The site on this bacterial transcriptional repressor asks a binder to handle three kinds of chemistry at once: a strand edge offering backbone hydrogen bonds, a greasy patch beside it, and a loop crowded with acidic side chains.

Target sequence: MKKGQTDNSLDIFIEACKKNGLKVTPQRVEIYKELIKLNDHPSATEIYQRIKKKFPHISFDTVNRTLQKLVETGIARLVEDYEDIKRYDGIMERHHHFHCLKCHRIIDVYDKRLEEINIPPVLANQFTVVDTKIVFAGICDQCKK

The starting minibinder, 81 residues long: HRYRIREIRRENGTIIFIIDFDDDLLSLLELAFEMAREYAGLTPDTPLYITIIIDINGNINIIIRTRDGREIIRFRARRRQ

The two are predicted to dock like this:
Amino acid sequence: MKKGQTDNSLDIFIEACKKNGLKVTPQRVEIYKELIKLNDHPSATEIYQRIKKKFPHISFDTVNRTLQKLVETGIARLVEDYEDIKRYDGIMERHHHFHCLKCHRIIDVYDKRLEEINIPPVLANQFTVVDTKIVFAGICDQCKK
Amino acid sequence: HRYRIREIRRENGTIIFIIDFDDDLLSLLELAFEMAREYAGLTPDTPLYITIIIDINGNINIIIRTRDGREIIRFRARRRQ
């Protein structure tokens, strides 16, 4: 399962940093490790609280700017939360999400047919579309009881 | 028309379109990008990030963002009953 490949993910992270001219610092490594550790799509606040235990002097602004930089370079992605809270995904492989409208759980969806969604040709000549994500919004198995 | 724009609103730099529709997703995407070109003045070289949210009632939200995560267009499409 792609979710449990933390050691491989760190090697991919380091390579992606080098490719994008981003220094590999202990702070950035630990922020990325927390980002992927629980596969729970954390907010900047949640990452900050987890990181502060290891780096007591780190500022929230440093964590927030690091996450934004990871998104800008494609190492991380923003996850659209239905509640407008910015959440982050450190999995670089393309995938999609299910959002539970009751408990707000975000579940990763891996389906190769979703990876093959093509941008309509009329758009390809007018815009540079870097990424397309699909979010299914509904009620998860735990909330269906 | 297979759609009706009920409202266009501007909030925090985002242009929000509220639409009733009875068309398919590809048609909505074409409309969303046409509105983005017309109302946001985007160039072809601007990198765009698209999120499509499909809910259990068939309502569709289309969100167009720039690389820094700033939302520029939000399309709130309600399926006509």

All structures and binding effects here are computed, not measured.

The binder's third strand pairs with the target from Thr128 to Ala137. Its helix covers target Leu123, Phe127 and Val129, while its fourth and fifth strands face the acidic loop at target Glu80. Each mutant is made from, and compared with, the best design so far: the working design.

## Leu48Thr/Thr51Gln/Ile53Met

This mutant is predicted to bind about as strongly as the working design. All three mutations lie on the pairing strand. Thr48 keeps its backbone bonds but trades packing against target Phe127 for a hydrogen bond to the Thr128 backbone. Gln51 meets target Val135, and Met53 exchanges target Glu80 for Ala137. The trades may cancel out, and none is kept.

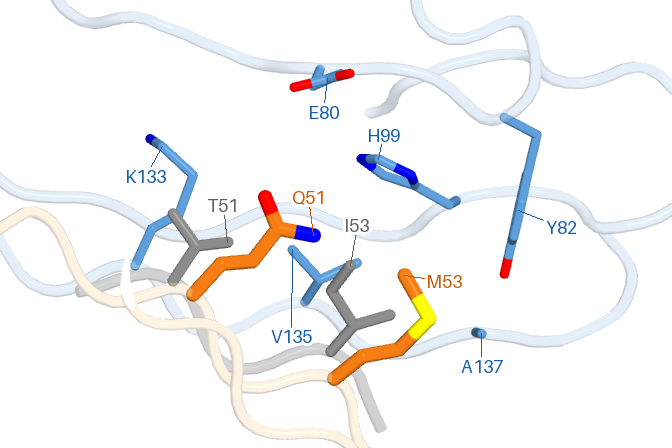
Ile53Met and Thr51Gln near target Tyr82, Val135 and Ala137, with old side chains gray, new ones orange and target residues blue. In every panel, a dashed line is a polar contact in that particular model; the discussion ignores those that don't recur across predictions.

## Phe33Gln

With Phe33Gln in place, predicted binding falls. From the binder's helix, Phe33 rests against target Leu123, Phe127 and Val129. The mutant cannot be placed reliably on the target, but a polar amide is plausibly a poor substitute for a ring in such oily surroundings. Phe33 stays.

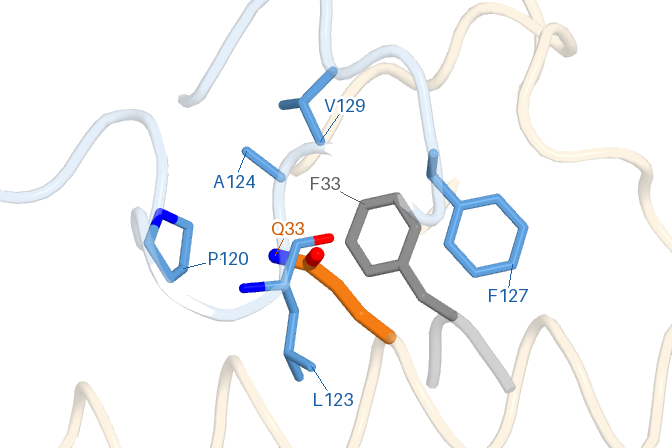
Phe33Gln beside target Leu123, Phe127 and Val129.

## Arg37Asp/Leu48Gln

Arg37Asp/Leu48Gln is expected to diminish affinity and is dropped. Both original side chains touch target Phe127, and Arg37, on the helix, also hydrogen-bonds to target Gln126. No trustworthy complex emerges for the mutant, so poorer nonpolar cover for Phe127 is only a possible explanation.

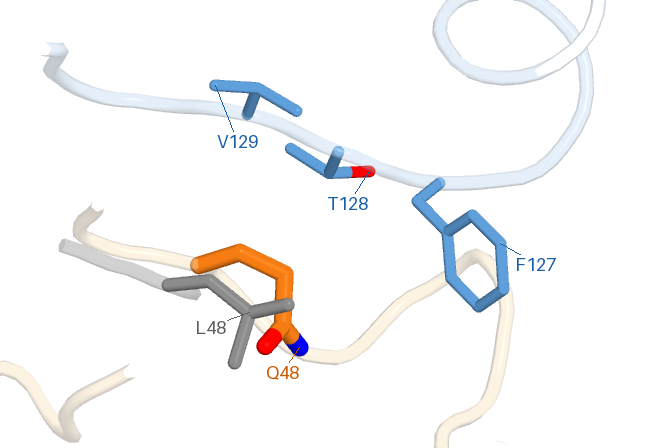
Leu48Gln beside target Phe127, Thr128 and Val129.

## Arg37Ala/Pro44Ser/Tyr49Leu

The binding prediction for this trio is no real change, so the working design stands. Ala37 loses the bond to target Gln126 but still touches Phe127, suggesting that bond is dispensable. Ser44 preserves the loop's backbone bonds to target Thr128, while Leu49 on the strand keeps target Val130 and lets go of Asp131.

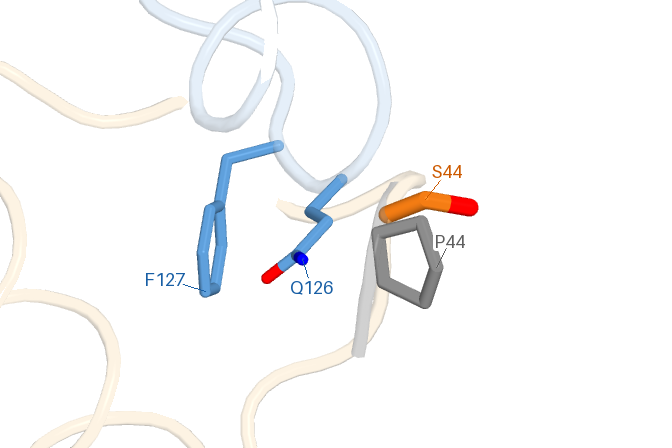
Pro44Ser near target Gln126 and Phe127.

## Pro47Glu

With Pro47Glu introduced, computed affinity holds steady. This loop proline only grazes target Thr128 and Val130. Glutamate lies against Val130, presumably through its methylene groups, but the contact brings no clear benefit and the mutation is set aside.

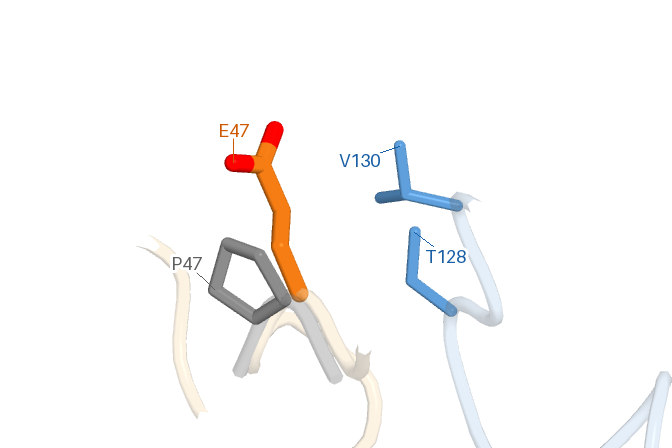
Pro47Glu beside target Thr128 and Val130.

## Asp68Asn

The Asp68Asn mutant is modelled to bind about as well as the working design. Either loop residue merely brushes target Glu72, so removing the charge probably relieves little repulsion. Elsewhere, binder Arg74 loses its salt bridge to target Glu80. Asp68 remains.

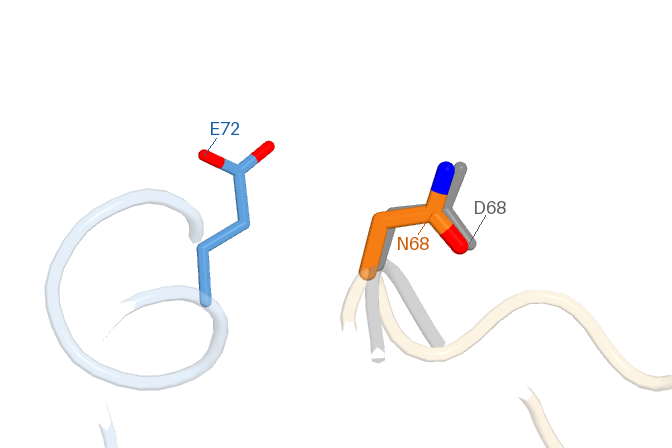
Asp68Asn near target Glu72.

## Leu42Val/Ile56Pro

With Leu42Val/Ile56Pro in place, predicted binding rises. These loop positions flank the pairing strand. Val42 settles against target Phe127, which leucine hardly reaches. Pro56, lacking an amide hydrogen, gives up a backbone bond to target Ala137 and instead nestles against Ala137 and Gly138. Closer packing at either end could explain the gain, and both mutations enter the working design.

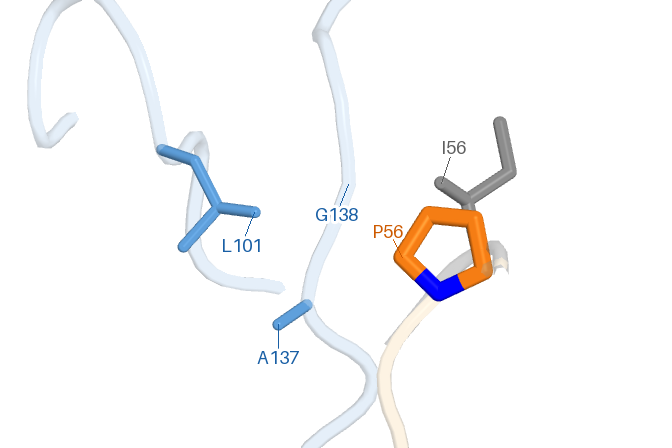
Ile56Pro beside target Leu101, Ala137 and Gly138.

## Pro47Glu/Ile50Val/Glu71Arg

This combination is predicted to enhance affinity, and all three mutations carry forward. Binder Glu71 holds a negative charge near target Glu80, and arginine turns that mismatch into a salt bridge. Val50 keeps the strand's backbone bonds while losing contact with target Thr132, and Glu47 again meets target Val130. Since Pro47Glu alone makes little difference, the charge reversal is the likeliest contributor, though no mutant isolates it.

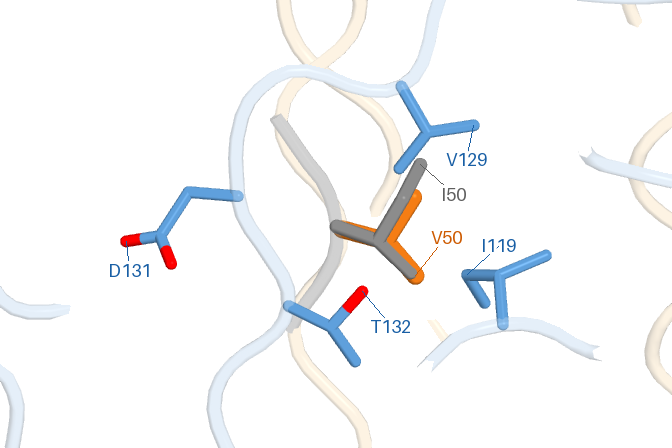
Ile50Val among target Ile119, Val129, Asp131 and Thr132.

## Phe33Thr/Asn61Gly

The computed verdict on Phe33Thr/Asn61Gly is a loss of binding. Thr33 still touches target Leu123 and Phe127 but falls short of Val129. On the fourth strand, Gly61 removes a faint contact with target Tyr82. An underfilled hydrophobic patch is a plausible cause, though glycine may also loosen the strand. Neither is kept.

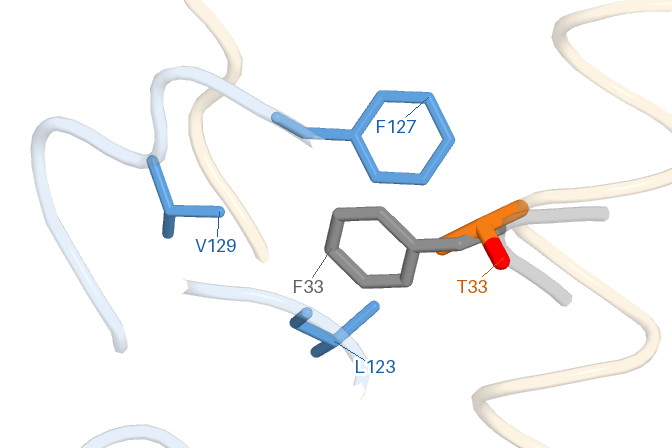
Phe33Thr facing target Leu123, Phe127 and Val129.

## Phe33Thr/Asp45Leu/Leu48Ala

With these three mutations introduced, modelled affinity falls, and the working design stands. Thr33 reaches target Gln126 but again misses Val129. Ala48 retains its backbone bonds and its contact with target Phe127, while loop position 45 stays peripheral. Suspicion falls on the smaller residue at 33, shared with the previous mutant.

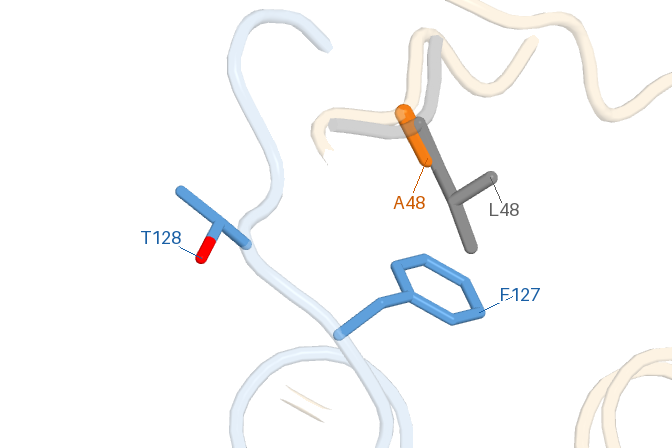
Leu48Ala beside target Phe127 and Thr128.

## Arg65His

The Arg65His mutant is predicted to bind more strongly and becomes the working design. On the fourth strand, Arg65 touches target Leu78 and forms a salt bridge with Glu80, whereas histidine simply leans on Glu80. Some neighboring contacts disappear too, but binder Arg71 gains hydrogen bonds to the target backbone at Asp81 and Glu83. The shorter side chain may let Arg71 engage the acidic loop more fully.

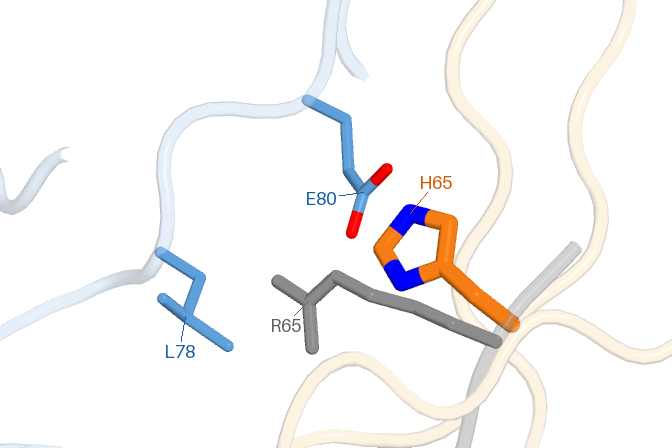
Arg65His beside target Leu78 and Glu80.

## Glu38Arg/Pro44Ser

With Glu38Arg/Pro44Ser in place, expected binding stays level. Helix position 38 makes no lasting target contact with either charge. Position 44 holds target Thr128 through its backbone, which serine supplies just as proline does. Neither mutation is adopted.

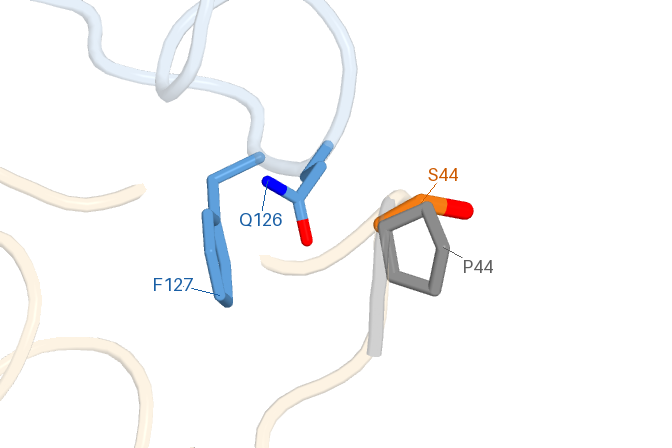
Pro44Ser with target Gln126 and Phe127.

## Arg67Asp/Arg71Tyr

Arg67Asp/Arg71Tyr is predicted to diminish affinity sharply and is discarded. Binder Arg71 forms salt bridges with target Glu80 and Asp84, besides bonding to the loop's backbone. Tyrosine lies against target Leu78, Glu80 and Lys86 and hydrogen-bonds to Glu80, but offers no countercharge. Asp67 trades packing against target Val71 and Glu72 for a backbone bond to Glu72. Removing two positive charges and adding a negative one probably suits this acidic surface badly.

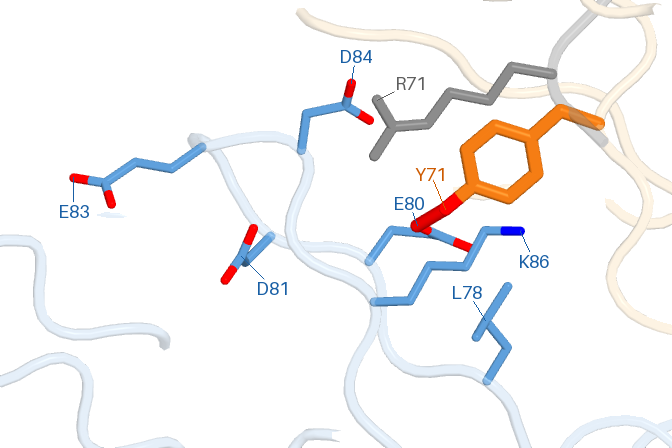
Arg71Tyr among target Leu78, Glu80, Asp84 and Lys86.

## Ile53Leu/Arg67Trp

The binding prediction for this pair is essentially no change, and neither is kept. Leu53 touches the same target residues as isoleucine: Asp81, Tyr82 and Val135. Trp67 covers target Val71 and Glu72 as arginine does, suggesting that this loop position can do without a positive charge.

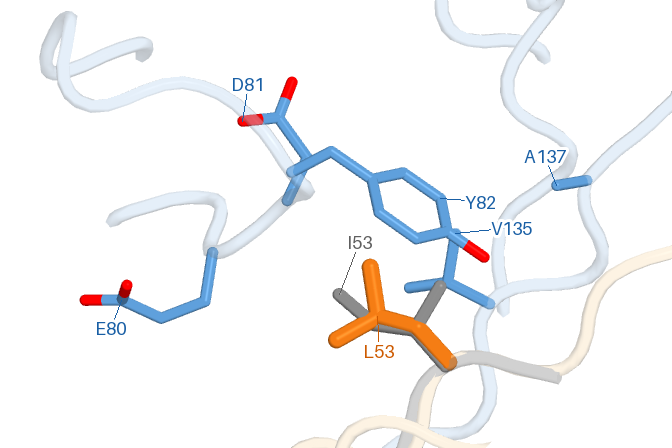
Ile53Leu beside target Asp81, Tyr82 and Val135.

## Asp45Ser/Asp68Trp

With Asp45Ser/Asp68Trp introduced, computed affinity falls, so both loop aspartates stay. Position 45 still only skims target Thr128. Trp68 gains contact with target Glu72, whose backbone now bonds to binder Arg67. These contacts do not explain the loss.

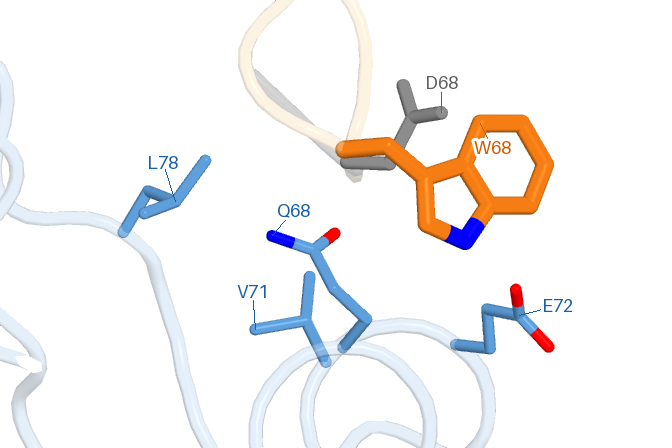
Asp68Trp near target Gln68, Val71, Glu72 and Leu78.

## Tyr49Leu/His65Asn

The Tyr49Leu/His65Asn mutant is predicted to bind more strongly, and both mutations are kept. Leu49 holds target Val130 and swaps Asp131 for Leu78, a more natural partner for a nonpolar side chain. Asn65 also reaches target Leu78 and adds a hydrogen bond to Glu80. These gains apparently outweigh binder Arg71's lost bonds to target Asp81, Glu83 and Asp84, and binder Glu11's approach to Asp84. Tyr49Leu appears earlier in a neutral trio, so its value may depend on its neighbors.

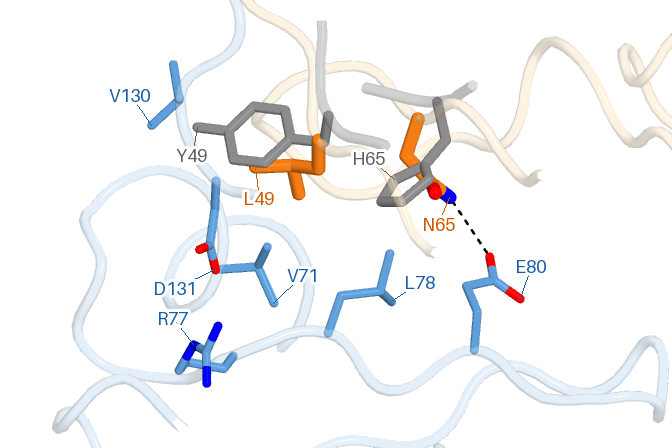
Tyr49Leu and His65Asn near target Leu78, Glu80, Val130 and Asp131.

## What this target wants

The best design overall carries Leu42Val/Pro47Glu/Tyr49Leu/Ile50Val/Ile56Pro/Arg65Asn/Glu71Arg. It is predicted to bind far better than the start, with a confidently modelled interface.

Final sequence: HRYRIREIRRENGTIIFIIDFDDDLLSLLELAFEMAREYAGVTPDTELLVTIIIDPNGNINIIINTRDGRRIIRFRARRRQ

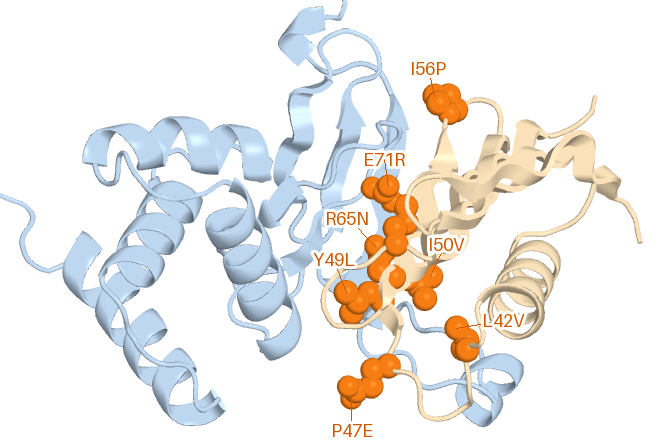
The final complex, with the target pale blue, the binder pale orange and side chains that differ from the start as orange spheres.

The predictions favor a binder that pairs with the target's strand edge through the backbone of positions 48, 50, 52 and 54, with some freedom in the strand's side chains. Beside it, they favor a large hydrophobic residue, Phe33, over target Leu123, Phe127 and Val129. Val42 and Pro56, introduced together, add compact nonpolar packing at either end.

At the acidic loop, they favor arginine at binder position 71 and a shorter polar residue at 65, best seen as Asn65 alongside Leu49 against target Leu78. More positive charge is not automatically better, since histidine outperforms arginine at 65.

The predictions argue against small or polar residues at binder position 33, against combining Asp37 with Gln48 or Ser45 with Trp68, and above all against replacing the arginines at 67 and 71 with an acid and a neutral ring opposite so many target carboxylates.